Researcher: The target is a putative restriction endonuclease domain-containing protein from Myxococcota.

Target sequence: MPHSDDVLHPATLADLDGVPAEQRAEFIEDTLFLCPRPSGVHSLVASRLGGRVDGPFGLGDGGPGGFWILDAPEVHLGKNVVVPDLSGWRVERMSEPPADHRFTIAPDWVCEVLSASTATHDRIRKMRLYAAAGVGHVWLIDPVARTLEVFRRGTDEPWHVIGLHEEAERVRAEPFQAIEIDLALLWKKPRPAAADGPPPRI

Starting nanobody, numbered sequentially: QVQLQESGGGLVQAGGSLRLSCAASGSSRRLLQRTWYRQAPGKQREWVATMYTRVMKFYASSVEGRFTLSRDNAKNTVYLQMNSLKPEDTAVYYCNLGIEDEEYWGQGTQVTVSS

Modeller: Every structure and binding outcome here is computed, and nothing has been measured.

Researcher: Take F58L/G98R. In the binder's CDR2, Phe58 rests against the target's Ile124, Met127, Arg128 and Pro158, while Gly98 in CDR3 makes no lasting contact. What happens?

Modeller: Predicted affinity increases, and this variant becomes the template for further edits. Leu58 keeps the contacts with Ile124 and Pro158. Arg98 forms a salt bridge with the target's Glu157 and both hydrogen-bonds to and lies against its His160. Either edit could account for the gain.

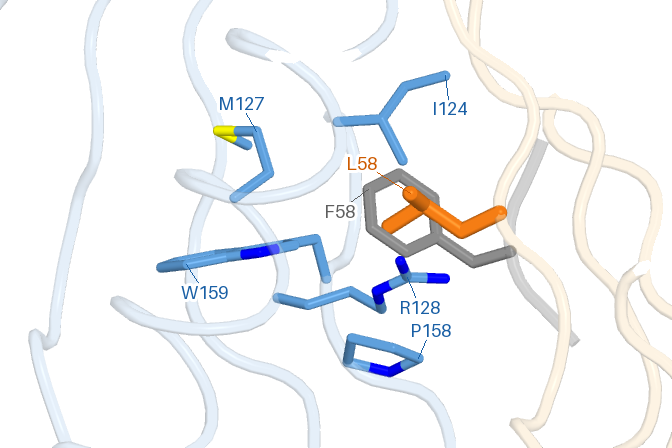
F58L near target Ile124, Met127, Arg128 and Pro158, with the old side chain gray, the new one orange and target residues blue. Each close-up shows one of several predicted models, with close polar atoms joined by dashes; a bond that most other predictions lack is treated as absent in the text.

Researcher: What about R30Q/L31V/Y52N/R98K? In CDR1, Arg30 pairs with target Glu166 and Glu169, and Leu31 touches Gly163 and Leu164. Tyr52 in CDR2 covers target Phe151, Trp159 and Val161, and Arg98 holds Glu157 and His160.

Modeller: That is predicted to be severely damaging, leaving no reliable bound arrangement. Losing an aromatic ring and the Arg30 salt bridges could both matter, but the edits cannot be separated.

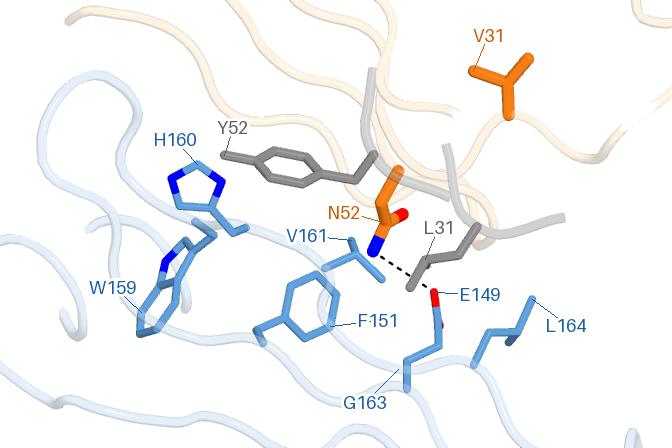
Y52N and L31V with target Phe151, Trp159, Val161, Gly163 and Leu164.

Researcher: And L31K/D101E? Leu31 lies on target Gly163 and Leu164, and Asp101 in CDR3 pairs with target Arg152.

Modeller: Predicted affinity decreases. Neither new side chain keeps a consistent contact, so the cost may come from the lost nonpolar packing, the lost salt bridge or both.

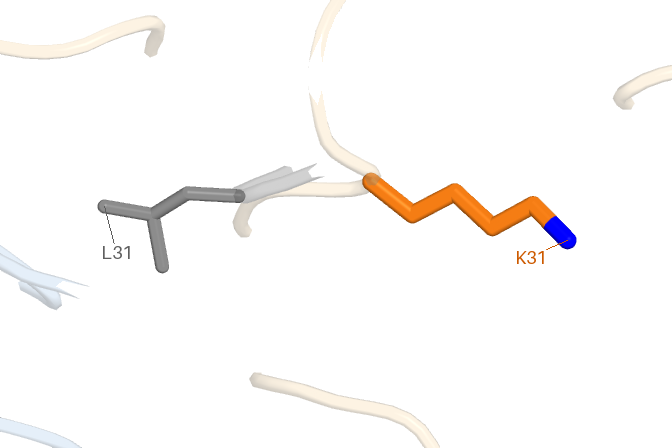
L31K, with the old binder laid onto the new pose and no target residue close enough to draw.

Researcher: Consider Q33V/T50D. Gln33 in CDR1 hydrogen-bonds to the backbone of target Trp159 and Val161, while Thr50 in CDR2 grazes Glu157.

Modeller: The pair is predicted to destabilize the complex greatly, and no convincing pose emerges. Valine's side chain cannot make those hydrogen bonds, and aspartate may repel Glu157.

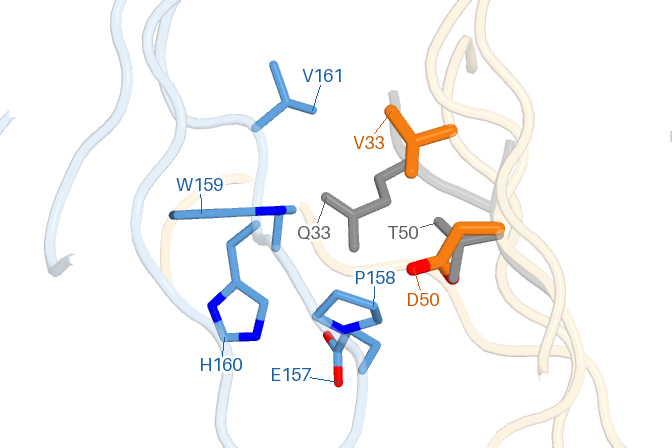
Q33V/T50D laid onto the earlier design's pose, beside target Glu157, Trp159 and Val161.

Researcher: How does L58N fare? Leu58 sits against target Ile124 and Pro158.

Modeller: Predicted affinity falls sharply, with no dependable pose. Asparagine is close to leucine in size but polar, which suggests this patch needs a hydrophobic partner.

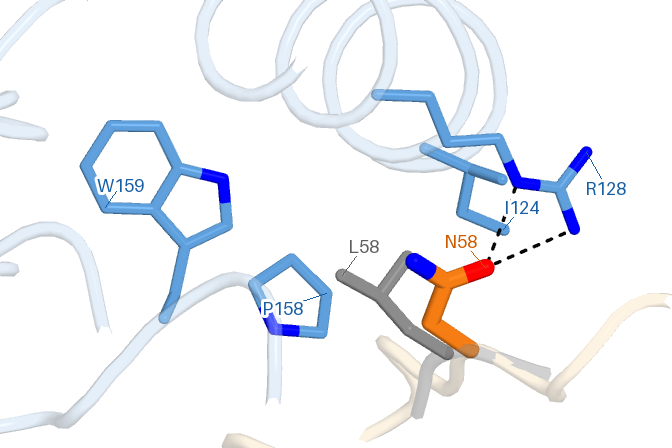
L58N with target Ile124, Arg128, Pro158 and Trp159.

Researcher: Then Y52W/D101R? Besides its packing, Tyr52 hydrogen-bonds to the backbone of target Trp159. Asp101 pairs with target Arg152.

Modeller: It is far inferior by the score, and the binder's placement is uncertain. Tryptophan is bulkier and lacks tyrosine's hydroxyl, while Arg101 would put like charges together. Either might be responsible.

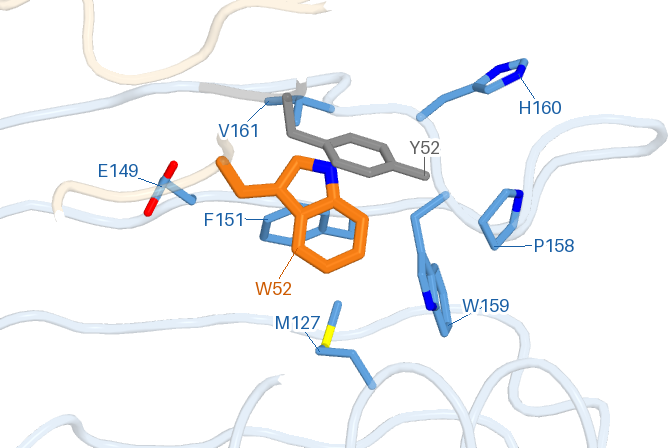
Y52W among target Phe151, Trp159 and Val161.

Researcher: Y52W/T53K/M56L/K57M falls entirely within CDR2. Alongside the Tyr52 contacts, Thr53 hydrogen-bonds to target Glu149, Met56 meets Arg123, Met127 and Phe151, and Lys57 brushes Ile124.

Modeller: These edits are predicted to be very damaging, and yield no trustworthy pose. Trp52 is again a suspect, though branched leucine may also fit less easily than flexible methionine.

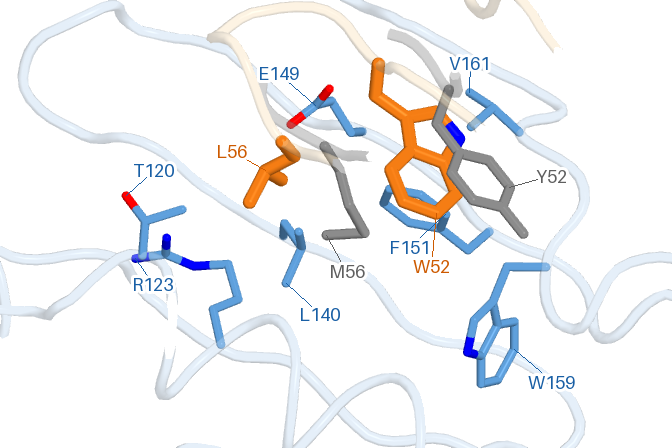
Y52W and M56L near target Arg123, Phe151, Trp159 and Val161.

Researcher: What of Q33H/M56T/K57Y/L58V? Gln33 bonds to the target backbone at Trp159 and Val161. Met56 and Leu58 cover target Met127, Phe151, Ile124 and Pro158 between them, and Lys57 only skims Ile124.

Modeller: Predicted affinity drops steeply, and the pose is unresolved. The shorter side chains at 56 and 58 may leave that hydrophobic surface uncovered, and histidine may not reproduce glutamine's bonds.

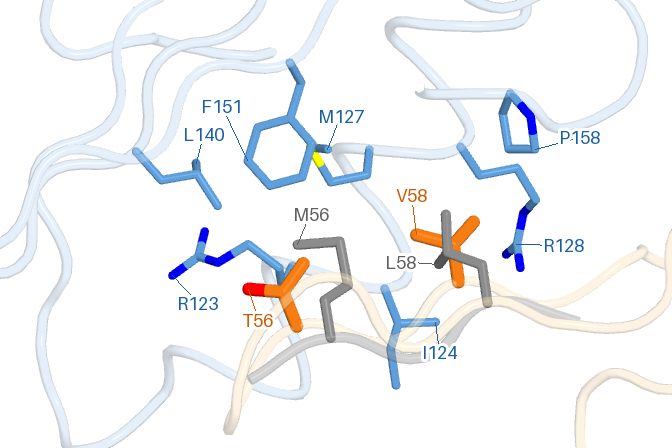
M56T and L58V facing target Ile124, Met127, Phe151 and Pro158.

Researcher: And R30P/Y52V? Arg30 has its salt bridges and a hydrogen bond to the backbone of target Leu164. Tyr52 lies across target Phe151, Trp159 and Val161.

Modeller: The complex is predicted to be strongly destabilized, with no credible pose. Proline removes the charge and constrains the loop, and valine probably cannot fill the ring's space.

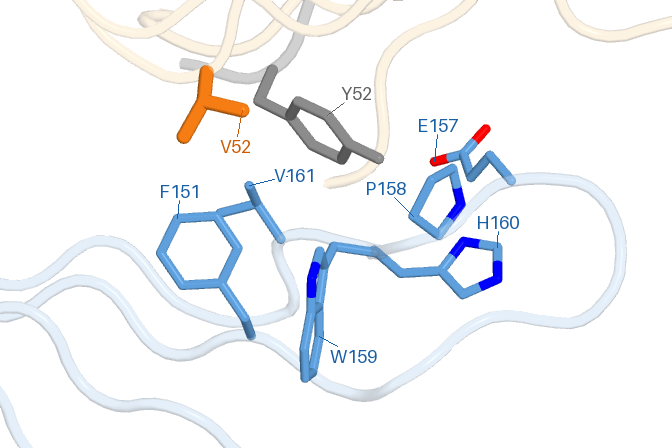
Y52V with target Phe151, Trp159 and Val161.

Researcher: Q33D/T50Y replaces the glutamine bonded to target Trp159 and Val161, and the threonine at the edge of target Glu157. What follows?

Modeller: A large decrease in predicted affinity, again without a reliable pose. Aspartate is shorter and cannot donate hydrogen bonds as an amide does, while tyrosine may crowd the interface.

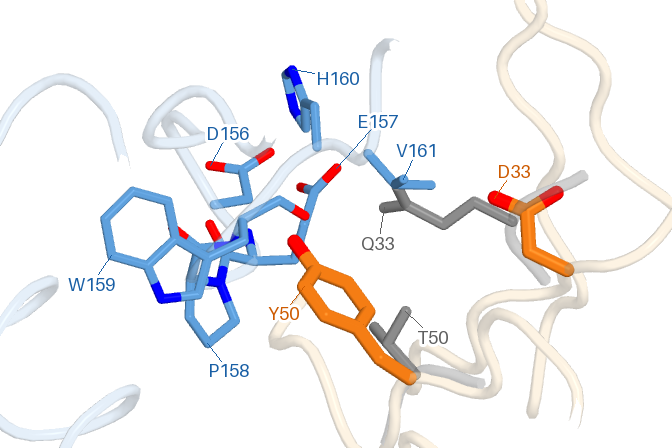
Q33D/T50Y laid onto the earlier design's pose, near target Glu157, Trp159 and Val161.

Researcher: What does K57Q do? Lys57 makes only glancing contact with target Ile124.

Modeller: It is predicted to be advantageous and becomes the template. Gln57 is just as peripheral, and contacts elsewhere shift both ways: the binder's Leu32 gains target Val161, for instance, while Asp101 loses Arg152. Removing a positive charge near the target's Arg123 and Arg128 might help, but the contacts give no clear explanation.

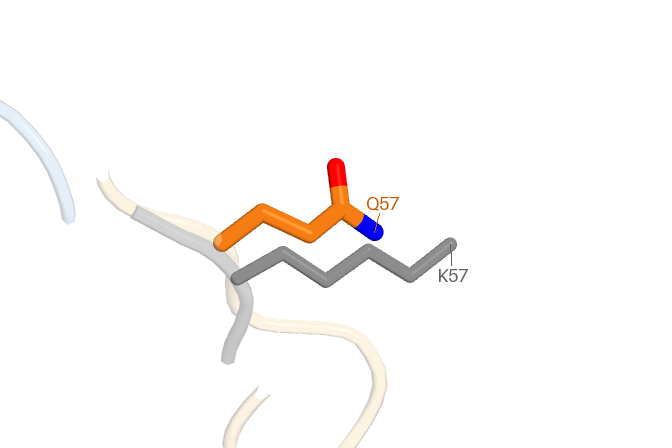
K57Q, with no target residue close enough to draw.

Researcher: And L58V alone, changing the leucine against target Ile124 and Pro158?

Modeller: That is predicted to be highly damaging. Val58 hardly reaches either residue. Together with the asparagine result, this suggests that position 58 needs length as well as hydrophobicity.

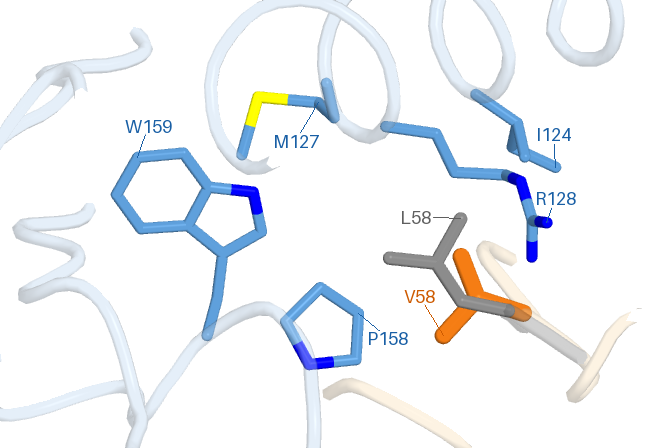
L58V with target Ile124, Met127, Arg128 and Pro158.

Researcher: What about R98T? Arg98 has the salt bridge to target Glu157, plus a hydrogen bond and packing with His160.

Modeller: It is predicted to be tolerated, with essentially no change, so the template keeps arginine. Thr98 still touches His160, and the binder's Gln33 and Glu103 now do too. The salt bridge appears dispensable, perhaps because this extra packing compensates.

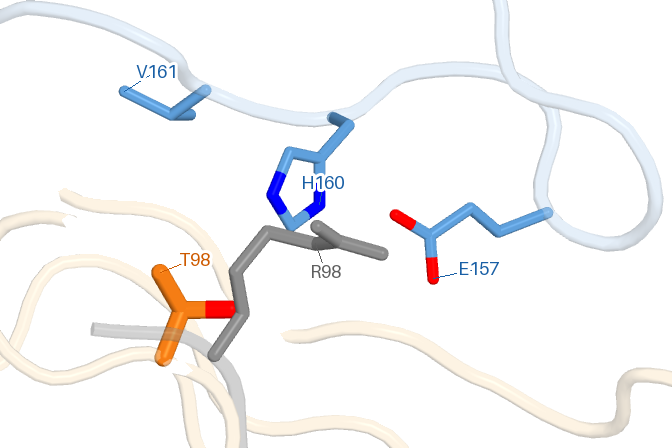
R98T beside target Glu157, His160 and Val161.

Researcher: Take L32V/I99T. Leu32 in CDR1 touches target Val161, and Ile99 in CDR3 has no regular partner on the target.

Modeller: This variant is superior by the score and becomes the template. Val32 contacts both Val161 and Leu164, Thr99 stays off the target, and the binder's Arg54 loses its salt bridges to target Asp142 and Glu149. Valine may suit this nonpolar strand surface better, though neither edit is isolated.

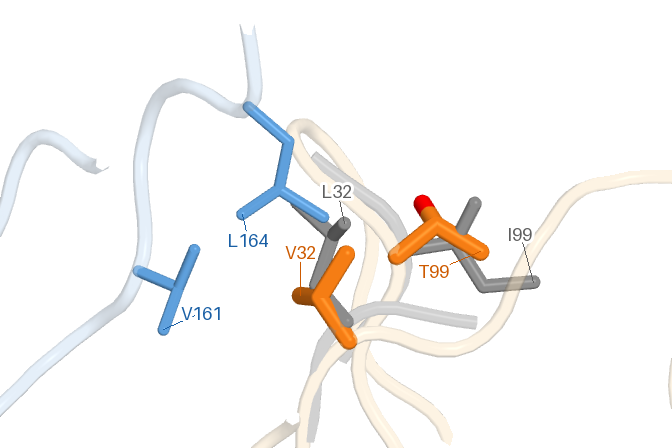
L32V and I99T, with target Val161 and Leu164.

Researcher: How about T53V/R54L? Thr53 now just grazes target Glu149 and Leu164. Arg54 lies against target Thr147, Glu149 and the like-charged Arg123.

Modeller: Predicted affinity decreases, so the template stands. Val53 remains marginal, Leu54 rests on Glu149 and Leu164, and the binder's Glu100 gains a hydrogen bond to the Leu164 backbone. The contacts do not explain the decline.

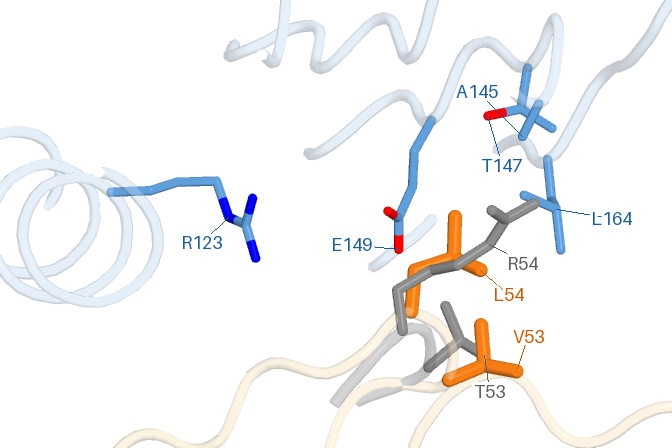
R54L and T53V near target Arg123, Thr147, Glu149 and Leu164.

Researcher: And L31I/T53V/R54L/V55G? Thr53 and Arg54 start with those same contacts, and neither Leu31 nor Val55 consistently touches the target in this template.

Modeller: The combination is predicted to stabilize the complex and becomes the template. Val53 now settles against target Leu164 alongside Leu54. The binder's Arg30 and Glu100 gain hydrogen bonds to that residue's backbone, and Arg30 pairs with target Glu166. Ile31 and Gly55 stay off the target, yet one or both reverse the previous outcome. Glycine may let CDR2 bend so that its hydrophobic side chains fit.

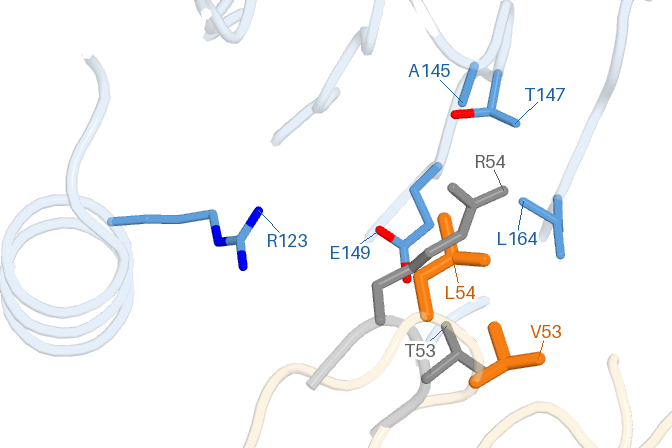
R54L and T53V with target Arg123, Thr147, Glu149 and Leu164.

Researcher: What happens with V32I/V53W? Val32 contacts target Val161, and Val53 contacts target Leu164.

Modeller: Predicted affinity decreases greatly. Both new residues keep those partners, but the binder's Arg30 loses its hold on Leu164, and Glu100 loses target Ile162. The added bulk, most plausibly tryptophan's, may push neighboring loops away.

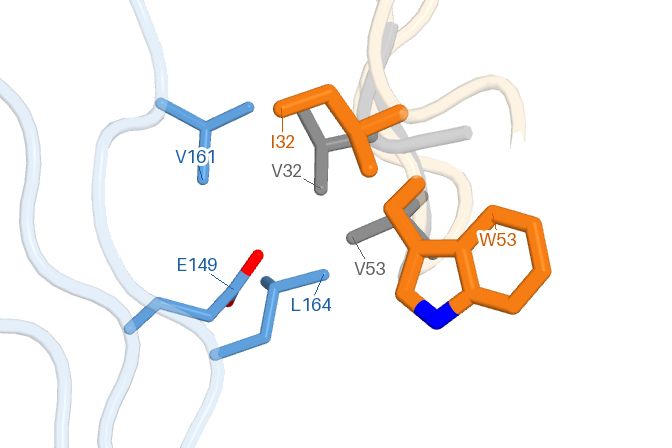
V53W and V32I with target Glu149, Val161 and Leu164.

Researcher: And T50V/Q57I? Thr50 skims target Glu157, and Gln57 skims target Ile124.

Modeller: The pair is predicted to be neutral, and the template is unchanged. Val50 makes no lasting contact, Ile57 remains peripheral, and the binder's Glu100 loses target Ile162. Extra hydrophobicity seems to add little here.

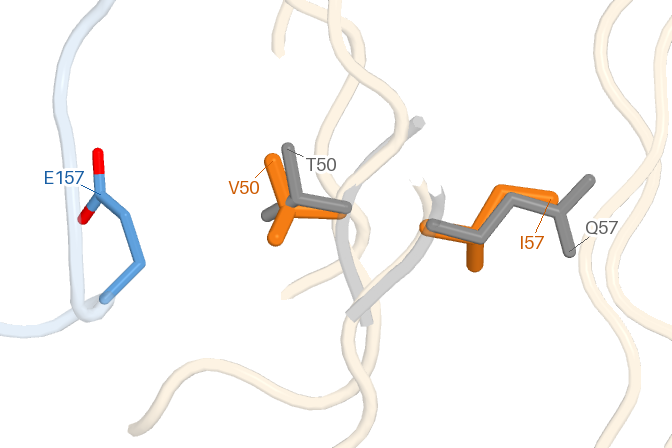
Q57I and T50V, with target Glu157.

Researcher: Which design is best overall?

Modeller: The one carrying L31I/L32V/T53V/R54L/V55G/K57Q/F58L/G98R/I99T. It is far superior to the start by the score, and its interface is predicted with confidence.

Final sequence: QVQLQESGGGLVQAGGSLRLSCAASGSSRRIVQRTWYRQAPGKQREWVATMYVLGMQLYASSVEGRFTLSRDNAKNTVYLQMNSLKPEDTAVYYCNLRTEDEEYWGQGTQVTVSS

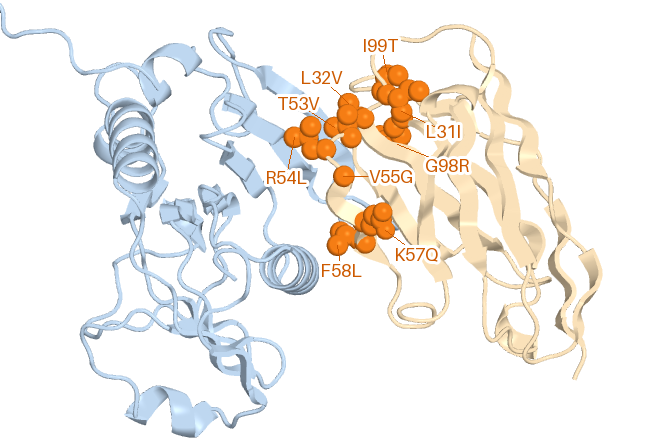
The final complex, with the target pale blue, the binder pale orange and side chains that differ from the start as orange spheres.

Researcher: So what does this target want from a binder?

Modeller: The predictions favor hydrophobic coverage of its strands and neighboring helix, combined with hydrogen bonds to its backbone. Binder Tyr52 covers target Phe151, Trp159 and Val161, and binder Gln33 bonds to the backbone of the latter two. Every variant replacing either fares much worse, though always with other edits present. The clearest evidence is at binder position 58, which favors a nonpolar side chain long enough to reach target Ile124 and Pro158. Nearby, binder Met56 covers target Met127 and Phe151.

Around target Val161 and Leu164, the predictions favor modest aliphatic residues at binder positions 32, 53 and 54, the last two in company with Ile31 and Gly55. Binder Arg30 and Glu100 bond to the Leu164 backbone, with Arg30 also pairing with target Glu166. The framework contributes throughout: Trp47 lies on the target's Asp156 to Pro158 loop, Tyr37 bonds to Glu157, and Glu64 pairs with Arg128.

Binder position 98 accepts arginine or threonine against target His160, and 57 does well with an uncharged residue. The predictions argue against a short or polar side chain at 58 and, less directly, against replacing Gln33 or Tyr52, putting an acidic or bulky residue at 50, or adding a large ring at 53.